# Antibody Fv substitutions against a bacterial GIY-YIG domain-containing protein

The target was a bacterial GIY-YIG domain-containing protein: MRCFLYILKSLKDQEYYIGIAEDVEKRLKQHNAGKTFSTRSRRPFLLIYEEEHPTREAARKREMFLKSYAGVKEKRKIVNRIKNIGL

The starting Fv, numbered sequentially along each chain: VH: EVQLVESGGGLVQPGGSLRLSCAASGFSLSTYPMHWVRQAPGKGLEWVASIIPQLGKTYYADSVKGRFTISADTSKNTAYLQMNSLRAEDTAVYYCARYSLSAEHLGSLAYWGQGTLVTVSS VL: DIQMTQSPSSLSASVGDRVTITCRASQSISDYLAWYQQKPGKAPKLLIYSASYLASGVPSRFSGSRSGTDFTLTISSLQPEDFATYYCQQNYNFRWTFGQGTKVEIK

Predicted starting complex, target first:
């Protein structure tokens, strides 16, 4: 029942994508293979961050927060940290 | 289970060359960066090189720049360190390591191989 | 590069002693510091991440703290298996640097 929140960086547009998955590496491969319509045109993607949650519901709550206006500051802190370690 | 296994160490003369391998399992090198850290006998830890295969980016410590080349073959899930123009001061145990992208351990070296010894001597 | 100055270089202690090791960064690195334990012939093992959090499976006698650019690893009651060399590492940026190490020896 564990689920991950993950953040991808599009190497095409340098913008981010936030999603959830039980298997992040499998989901990343699906994105980069063009199997997800909404992200197909933004390929390729790099995994920059992952965060484990005990349930899909918890991960979805976190996803909704980080996509919302209320979560923008925390999202910025995460992505800026990742840039500092070379991603 | 994440595992890293180094190989290719040995005895080599100054000026010689050697290629180290780091075979990864339990994760894909196409997803996570890979790093080399070395430790001279009786000395501390020194970062050597890093590779981010998806970005085509490589990074080197000043002490090895121009002599060492890090590379990866993602189809074999293996990273390499090509060491040229070896010097006595390159004698060390060479570890491959992976840092974490997880929130808990972000940027920490949570996964290490067992190391492979390189001895550079006449 | 960010220099990590670790002290002492070595210390002798007895089982049950409280041991304190310090590490100073040459600039602000926030909480982006890890501590590693290394026994002879073995790879380093992550003990502390983010200055103060224990890695999985690390005994509670280990703790880490930060005051500005000064970082401390404490072992509250030294055990026989704790005789090892300890390293701090900044992971504030991608050009990682380690402290020179502190060897903890049996007295």
């Amino acid at each position: 029942m564990r689920c991950f929140l993950y953040i991808l960086k599009s190497l095409k547009d340098q913008e981010y994508y936030i999603g959830i998955a039980e298997d992040v590496e499998k989901r990343l491969k699906q994105h980069n293979a063009g199997k997800t319509f909404s992200t197909r045109s933004r390929r390729p993607f790099l995994l920059i961050y992952e965060e484990e949650h005990p349930t899909r519901e918890a991960a979805r709550k976190r996803e909704m927060f980080l996509k919302s206006y209320a979560g923008v500051k925390e999202k910025r802190k995460i992505v800026n940290r990742i840039k500092n370690i070379g991603l | 289970e994440v595992q890293l296994v180094e190989s290719g160490g040995g005895l080599v003369q100054p000026g010689g060359s050697l290629r180290l391998s780091c075979a990864a399992s339990g994760f894909s090198l196409s997803t996570y960066p890979m790093h080399w850290v070395r430790q001279a006998p009786g000395k501390g830890l020194e970062w050597v090189a890093s590779i981010i295969p998806q970005l085509g980016k490589t990074y080197y410590a000043d002490s090895v720049k121009g002599r060492f080349t890090i590379s990866a073959d993602t189809s074999k899930n293996t990273a390499y360190l090509q060491m040229n123009s070896l010097r006595a001061e390159d004698t060390a145990v060479y570890y491959c390591a992976r840092y974490s992208l997880s929130a808990e351990h972000l940027g920490s070296l949570a996964y290490w191989g067992q190391g492979t010894l390189v001895t550079v001597s006449s | 590069d960010i220099q990590m100055t670790q002290s002492p270089s070595s210390l002798s202690a007895s089982v049950g002693d409280r041991v304190t090791i310090t590490c100073r960064a040459s600039q602000s690195i926030s909480d982006y510091l890890a501590w590693y334990q290394q026994k002879p012939g073995k790879a380093p093992k992550l003990l502390i991440y983010s200055a103060s959090y224990l890695a999985s499976g690390v005994p509670s006698r280990f703790s880490g703290s930060r005051s500005g650019t000064d970082f401390t690893l404490t072992i509250s009651s030294l055990q026989p298996e704790d005789f090892a060399t300890y390293y701090c590492q900044q992971n504030y940026n991608f050009r990682w640097t380690f402290g020179q190490g502190t060897k903890v020896e049996i007295k």

All structures and binding effects described here were computed, and none were measured.

## Round 1: heavy-chain T31K/A103D

Predicted binding under heavy-chain T31K/A103D was severely impaired, and the starting design remained the template. Thr31, in CDR-H1, had hydrogen-bonded to target Glu25 and lain against Leu28 and Leu47. Ala103, in CDR-H3, had rested on target Tyr49 and Glu51, pairing its backbone with Glu50. The variant could not be placed reliably, so its contacts are unknown. An aspartate beside those glutamates may have been repelled, but neither substitution was tested alone.

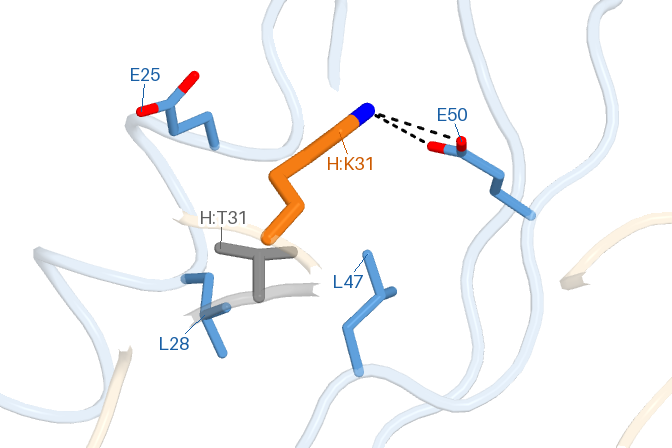
Heavy-chain T31K near target Glu25, Leu28, Leu47 and Glu50, with the old side chain gray, the new one orange and target residues blue. In every panel, a dashed line is a polar contact in that particular model; the description keeps to bonds found in a majority of the models.

## Round 2: heavy-chain L106T, light-chain N91G

Heavy-chain L106T with light-chain N91G made for a worse predicted binder and was dropped. Leu106, in CDR-H3, had bridged target Tyr49 on a strand and Arg81 and Ile82 on the C-terminal helix; threonine reached only Arg81. In CDR-L3, glycine gave up the hydrogen bonds of Asn91 to that arginine. Heavy-chain Ala103 also lost its backbone bond to target Glu50, suggesting a generally looser fit.

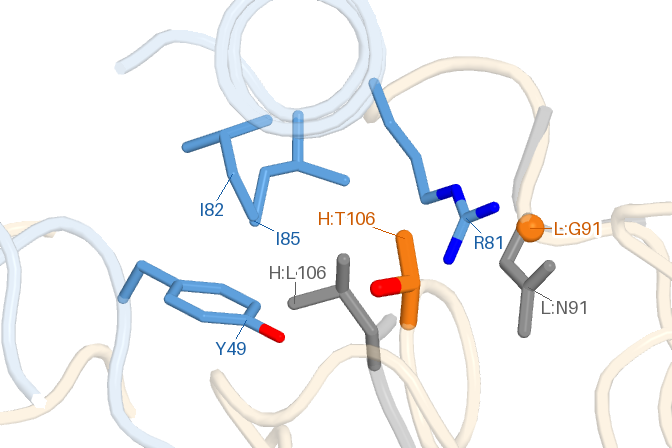
Heavy-chain L106T and light-chain N91G with target Tyr49, Arg81, Ile82 and Ile85.

## Round 3: heavy-chain F27L/S28T

With heavy-chain F27L/S28T introduced, modelled affinity fell, and the template stood. In CDR-H1, Phe27 had only grazed target Glu25, and leucine made no lasting contact. Thr28 bonded to Glu25 through its side chain, where serine had used its backbone. Farther away, heavy-chain Leu106 slipped off target Ile82. Phe27 usually supports this loop from within, so the loop's shape may have suffered.

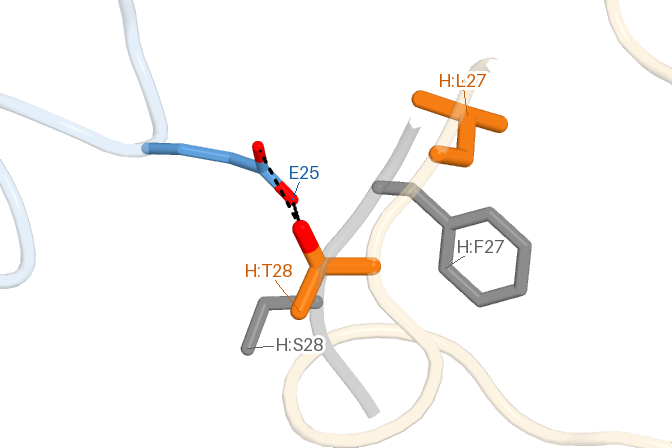
Heavy-chain F27L/S28T beside target Glu25.

## Round 4: heavy-chain L101I

Set against the template, heavy-chain L101I was indistinguishable in predicted binding and was not adopted. Like leucine, isoleucine at this CDR-H3 position covered target Leu47 and Ile48 and kept the backbone hydrogen bond with Glu50. It also reached Tyr49, without evident benefit. This greasy stretch of strand apparently accepted either isomer.

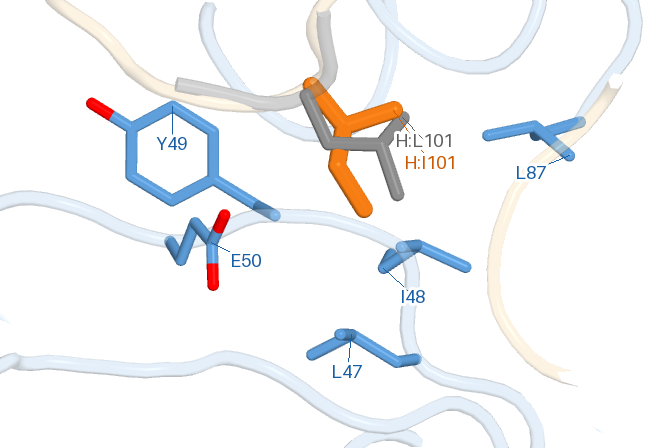
Heavy-chain L101I with target Leu47, Ile48, Tyr49, Glu50 and Leu87.

## Round 5: heavy-chain Y99Q, light-chain W96Y

Heavy-chain Y99Q with light-chain W96Y merits attention because it improved predicted binding, becoming the new template. Tyr99, in CDR-H3, had leaned on target Ile85 and bonded to its backbone, whereas glutamine scarcely met it. Neither residue at position 96 of CDR-L3 held a steady target contact. The gains came elsewhere: heavy-chain Pro33 met target Leu87, and heavy-chain Ile52 met Gly86. The smaller side chains may together have let the target's C-terminal tail settle closer.

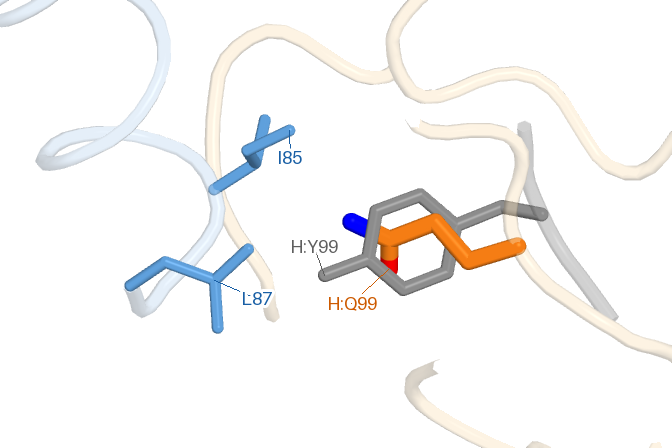
Heavy-chain Y99Q near target Ile85 and Leu87.

## Round 6: heavy-chain A103S/L106F

The heavy-chain A103S/L106F variant lost predicted affinity and was set aside. Serine reproduced the contacts of Ala103. Phenylalanine, like Leu106 in this template, touched target Tyr49, Arg81, Ile82 and Ile85 and bonded to Arg81 through its backbone. Only the contact between heavy-chain Pro33 and target Leu87 disappeared, so the contacts offered little explanation.

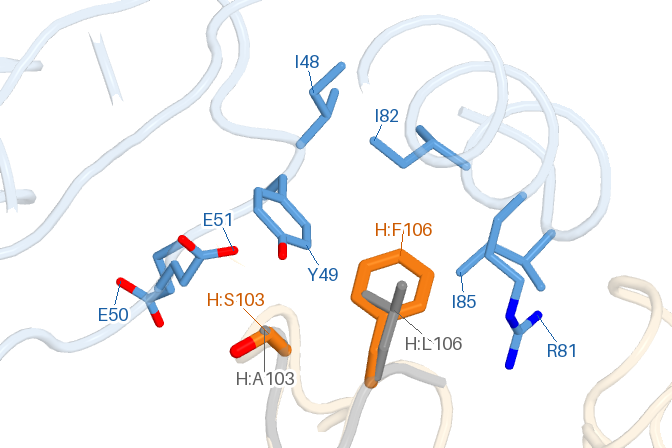
Heavy-chain A103S/L106F with target Tyr49, Glu50, Glu51, Arg81, Ile82 and Ile85.

## Round 7: light-chain N93G

Computed binding under light-chain N93G was preserved, and the template was left as it was. Asn93, in CDR-L3, had merely brushed target Asn84 and Ile85, and glycine brushed only Asn84. The side chain seemed to contribute little.

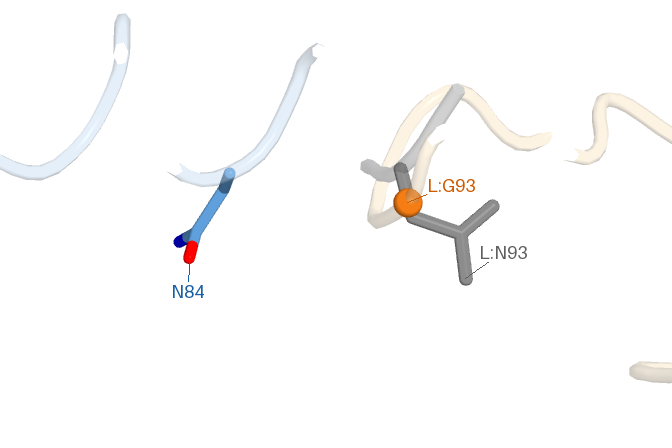
Light-chain N93G beside target Asn84.

## Round 8: heavy-chain L101A, light-chain Y92F

Heavy-chain L101A with light-chain Y92F made for a far worse predicted binder and was discarded. Ala101 still touched target Glu50 but lost the backbone bond to it, along with the cover over Leu47 and Ile48. Heavy-chain Ile52 also left target Gly86. In CDR-L3, Phe92 stayed as peripheral as tyrosine had been. The truncated leucine was the likelier cause, though it was not isolated.

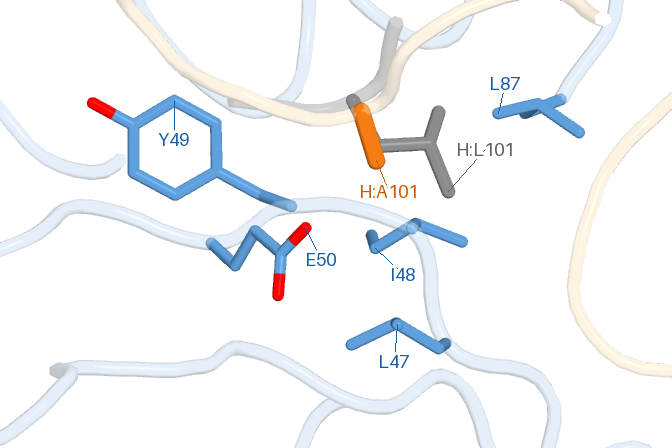
Heavy-chain L101A with target Leu47, Ile48, Tyr49, Glu50 and Leu87.

## Round 9: heavy-chain A103S

With heavy-chain A103S alone, predicted affinity held steady, and the template kept alanine. Serine retained target Tyr49 and the backbone bond with Glu50, giving up only Glu51. Either small residue evidently fitted against the strand. This pointed to L106F as the liability in round 6, perhaps because its ring was too bulky between strand and helix.

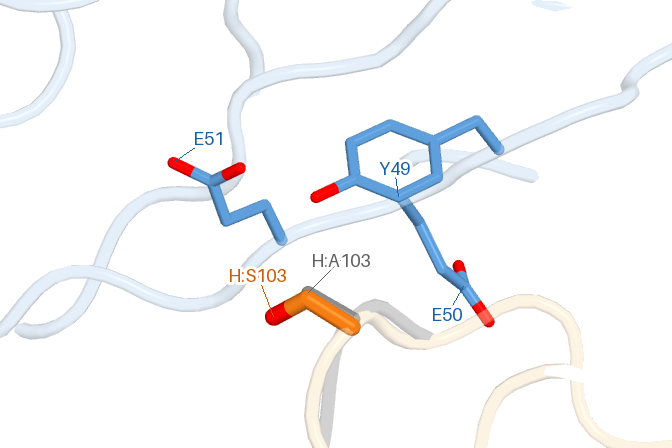
Heavy-chain A103S with target Tyr49, Glu50 and Glu51.

## Round 10: heavy-chain L106P

Compared with the template, heavy-chain L106P was inferior in modelled binding and was not kept. Proline preserved the backbone bond to target Arg81 but shed leucine's packing against Tyr49, Arg81, Ile82 and Ile85. Taken with the threonine and phenylalanine variants, this suggested a site that needed both the reach and the shape of leucine.

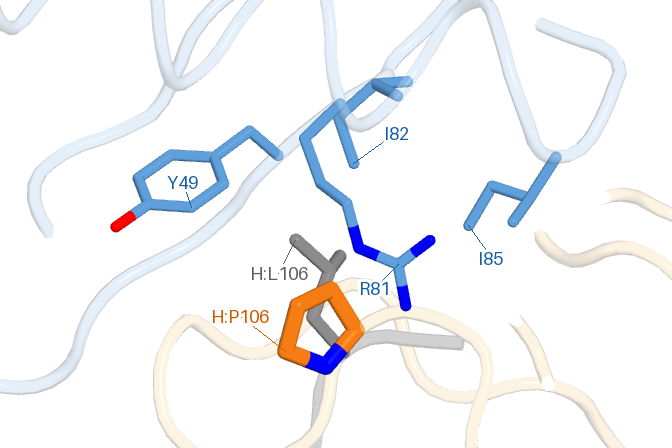
Heavy-chain L106P with target Tyr49, Arg81, Ile82 and Ile85.

## Round 11: heavy-chain P33D, light-chain Y32R

Heavy-chain P33D with light-chain Y32R merits attention because it sharply impaired predicted binding, leaving the template in place. Asp33, in CDR-H1, abandoned proline's contact with target Leu87. In CDR-L1, Tyr32 had lain against target Arg81, while arginine hardly engaged it, plausibly through like-charge repulsion. CDR-H2 also rearranged: heavy-chain Gln54 gained contacts with target Leu47, but Ile52 lost target Gly86 and Leu87, and Leu55 lost target Leu11. Either new charge could have been responsible.

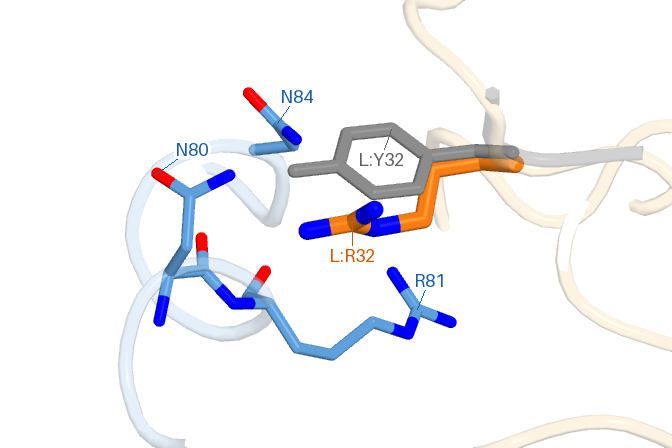
Light-chain Y32R near target Asn80, Arg81 and Asn84, with the old binder laid onto the new pose.

## Round 12: heavy-chain Q54M, light-chain F94T

The variant with heavy-chain Q54M and light-chain F94T gained predicted affinity and became the template. In CDR-H2, methionine lay on target Leu46 as glutamine had, presumably offering it a better nonpolar partner. In CDR-L3, Thr94 kept phenylalanine's contact with target Ile85 but released Gly86. No new contact appeared, and the benefit could not be assigned to either substitution.

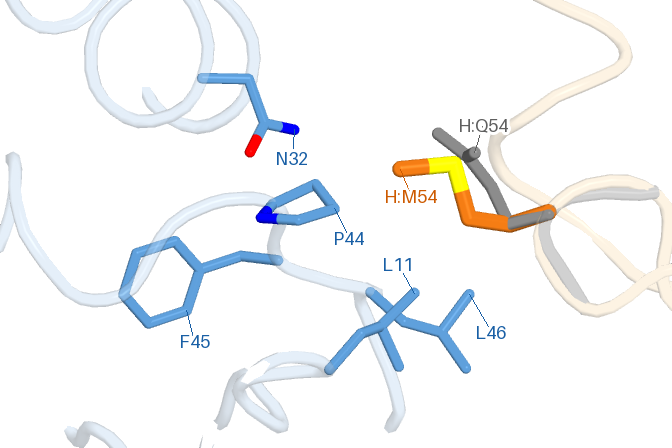
Heavy-chain Q54M with target Leu11, Phe45 and Leu46.

## Round 13: heavy-chain S28T/Y32V

Predicted binding under heavy-chain S28T/Y32V was badly impaired, and the pair was rejected. Tyr32, in CDR-H1, had covered target Leu47 and hydrogen-bonded to Glu50; valine, short and lacking a hydroxyl, did neither. Thr28 lost the backbone bond to target Glu25, and neighbouring Thr31 let go of target Glu25 and Leu47. A new contact between heavy-chain Leu55 and target Leu87 evidently could not offset the retreat of CDR-H1.

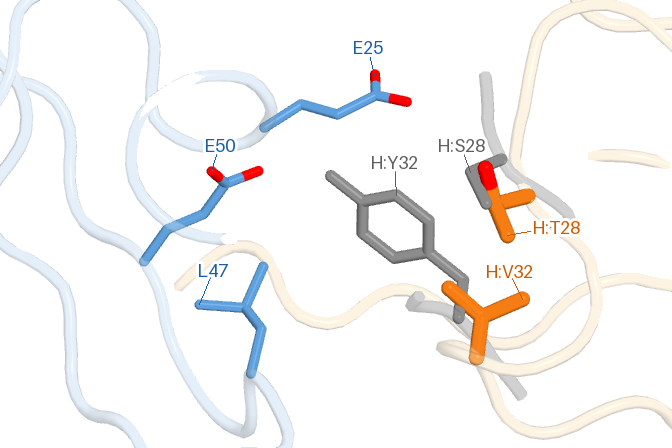
Heavy-chain S28T/Y32V with target Glu25, Leu47 and Glu50.

## Round 14: light-chain N93G

Light-chain N93G, tried on the current template, made for a better predicted binder and was carried forward. Where asparagine had skimmed the surface, glycine now formed backbone hydrogen bonds with target Asn84 and Gly86. Light-chain Asp31 gained a salt bridge to target Arg81, and light-chain Tyr32 a hydrogen bond to Asn84.

There were costs. Heavy-chain Leu106 and light-chain Asn91 lost their backbone bonds to Arg81, heavy-chain Ile52 left Gly86, and heavy-chain Glu104 approached the like-charged target Glu52. Since round 7, the template had acquired only heavy-chain Q54M and light-chain F94T, so the smaller neighbour at 94 may have allowed a flexible glycine to reach the target backbone.

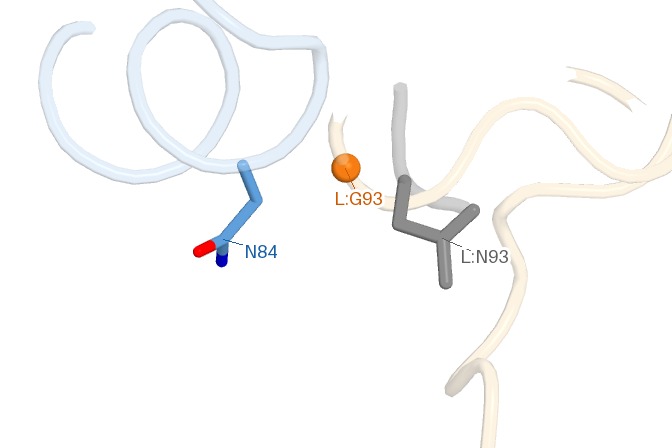
Light-chain N93G beside target Asn84.

## Round 15: heavy-chain T31R/G107F

With heavy-chain T31R/G107F introduced, predicted affinity fell steeply, and the template was retained. Arg31 replaced threonine's hydrogen bond to target Glu25 with a salt bridge. Phe107, in CDR-H3, pressed on target Arg81, Ile82 and Ile85, where glycine had made almost no contact, and CDR-H2 gained contacts with the tail. However, heavy-chain Ser28 lost its bond to Glu25, and heavy-chain Tyr32 came off Glu25 and Leu47. The added bulk may have displaced CDR-H1, although the substitutions were not separated.

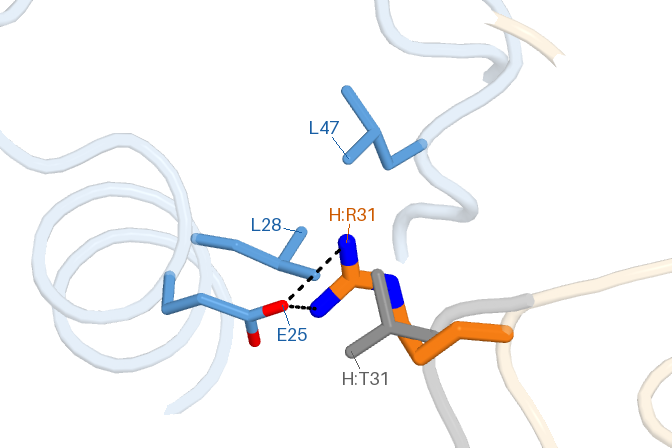
Heavy-chain T31R with target Glu25, Leu28 and Leu47.

## The final design and what the target favors

The best design came from round 14 and carried heavy-chain Q54M/Y99Q and light-chain N93G/F94T/W96Y. It was predicted to bind far better than the start, with a confidently modelled interface.

Final sequence: VH: EVQLVESGGGLVQPGGSLRLSCAASGFSLSTYPMHWVRQAPGKGLEWVASIIPMLGKTYYADSVKGRFTISADTSKNTAYLQMNSLRAEDTAVYYCARQSLSAEHLGSLAYWGQGTLVTVSS VL: DIQMTQSPSSLSASVGDRVTITCRASQSISDYLAWYQQKPGKAPKLLIYSASYLASGVPSRFSGSRSGTDFTLTISSLQPEDFATYYCQQNYGTRYTFGQGTKVEIK

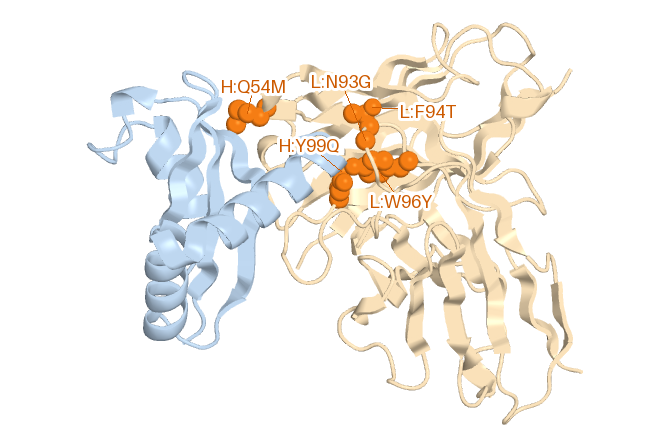
The whole final complex, with the target pale blue, the binder pale orange and side chains that differ from the start shown as orange spheres.

Along the target's Leu46–Glu51 strand, the predictions favored heavy-chain leucine or isoleucine at 101 and alanine or serine at 103, both pairing their backbones with Glu50. They favored leucine at heavy-chain 106, between strand and helix. Heavy-chain Ser28, Thr31 and Tyr32 supplied hydroxyl-bearing residues around target Glu25, Leu47 and Glu50, while nonpolar heavy-chain Pro33, Ile52, Met54 and Leu55 covered target Leu11, Leu46 and Leu87.

At the target's C-terminal end, the predictions favored room for a close backbone approach: light-chain Gly93 beside Thr94, and the smaller pair of heavy-chain Gln99 and light-chain Tyr96. In the final model, light-chain Asp31, Tyr32 and Ser50 held target Arg81, and Tyr96 bonded to the backbone of Ile85.

The predictions disfavored proline at heavy-chain 106. On the weaker evidence of paired substitutions, they also argued against threonine or phenylalanine there, shortening heavy-chain 32 or 101, altering heavy-chain 27 or 28, and adding bulk at heavy-chain 107. Every variant that introduced a charge, at heavy-chain 31, 33 or 103 or light-chain 32, was predicted to bind far worse, even when a salt bridge formed.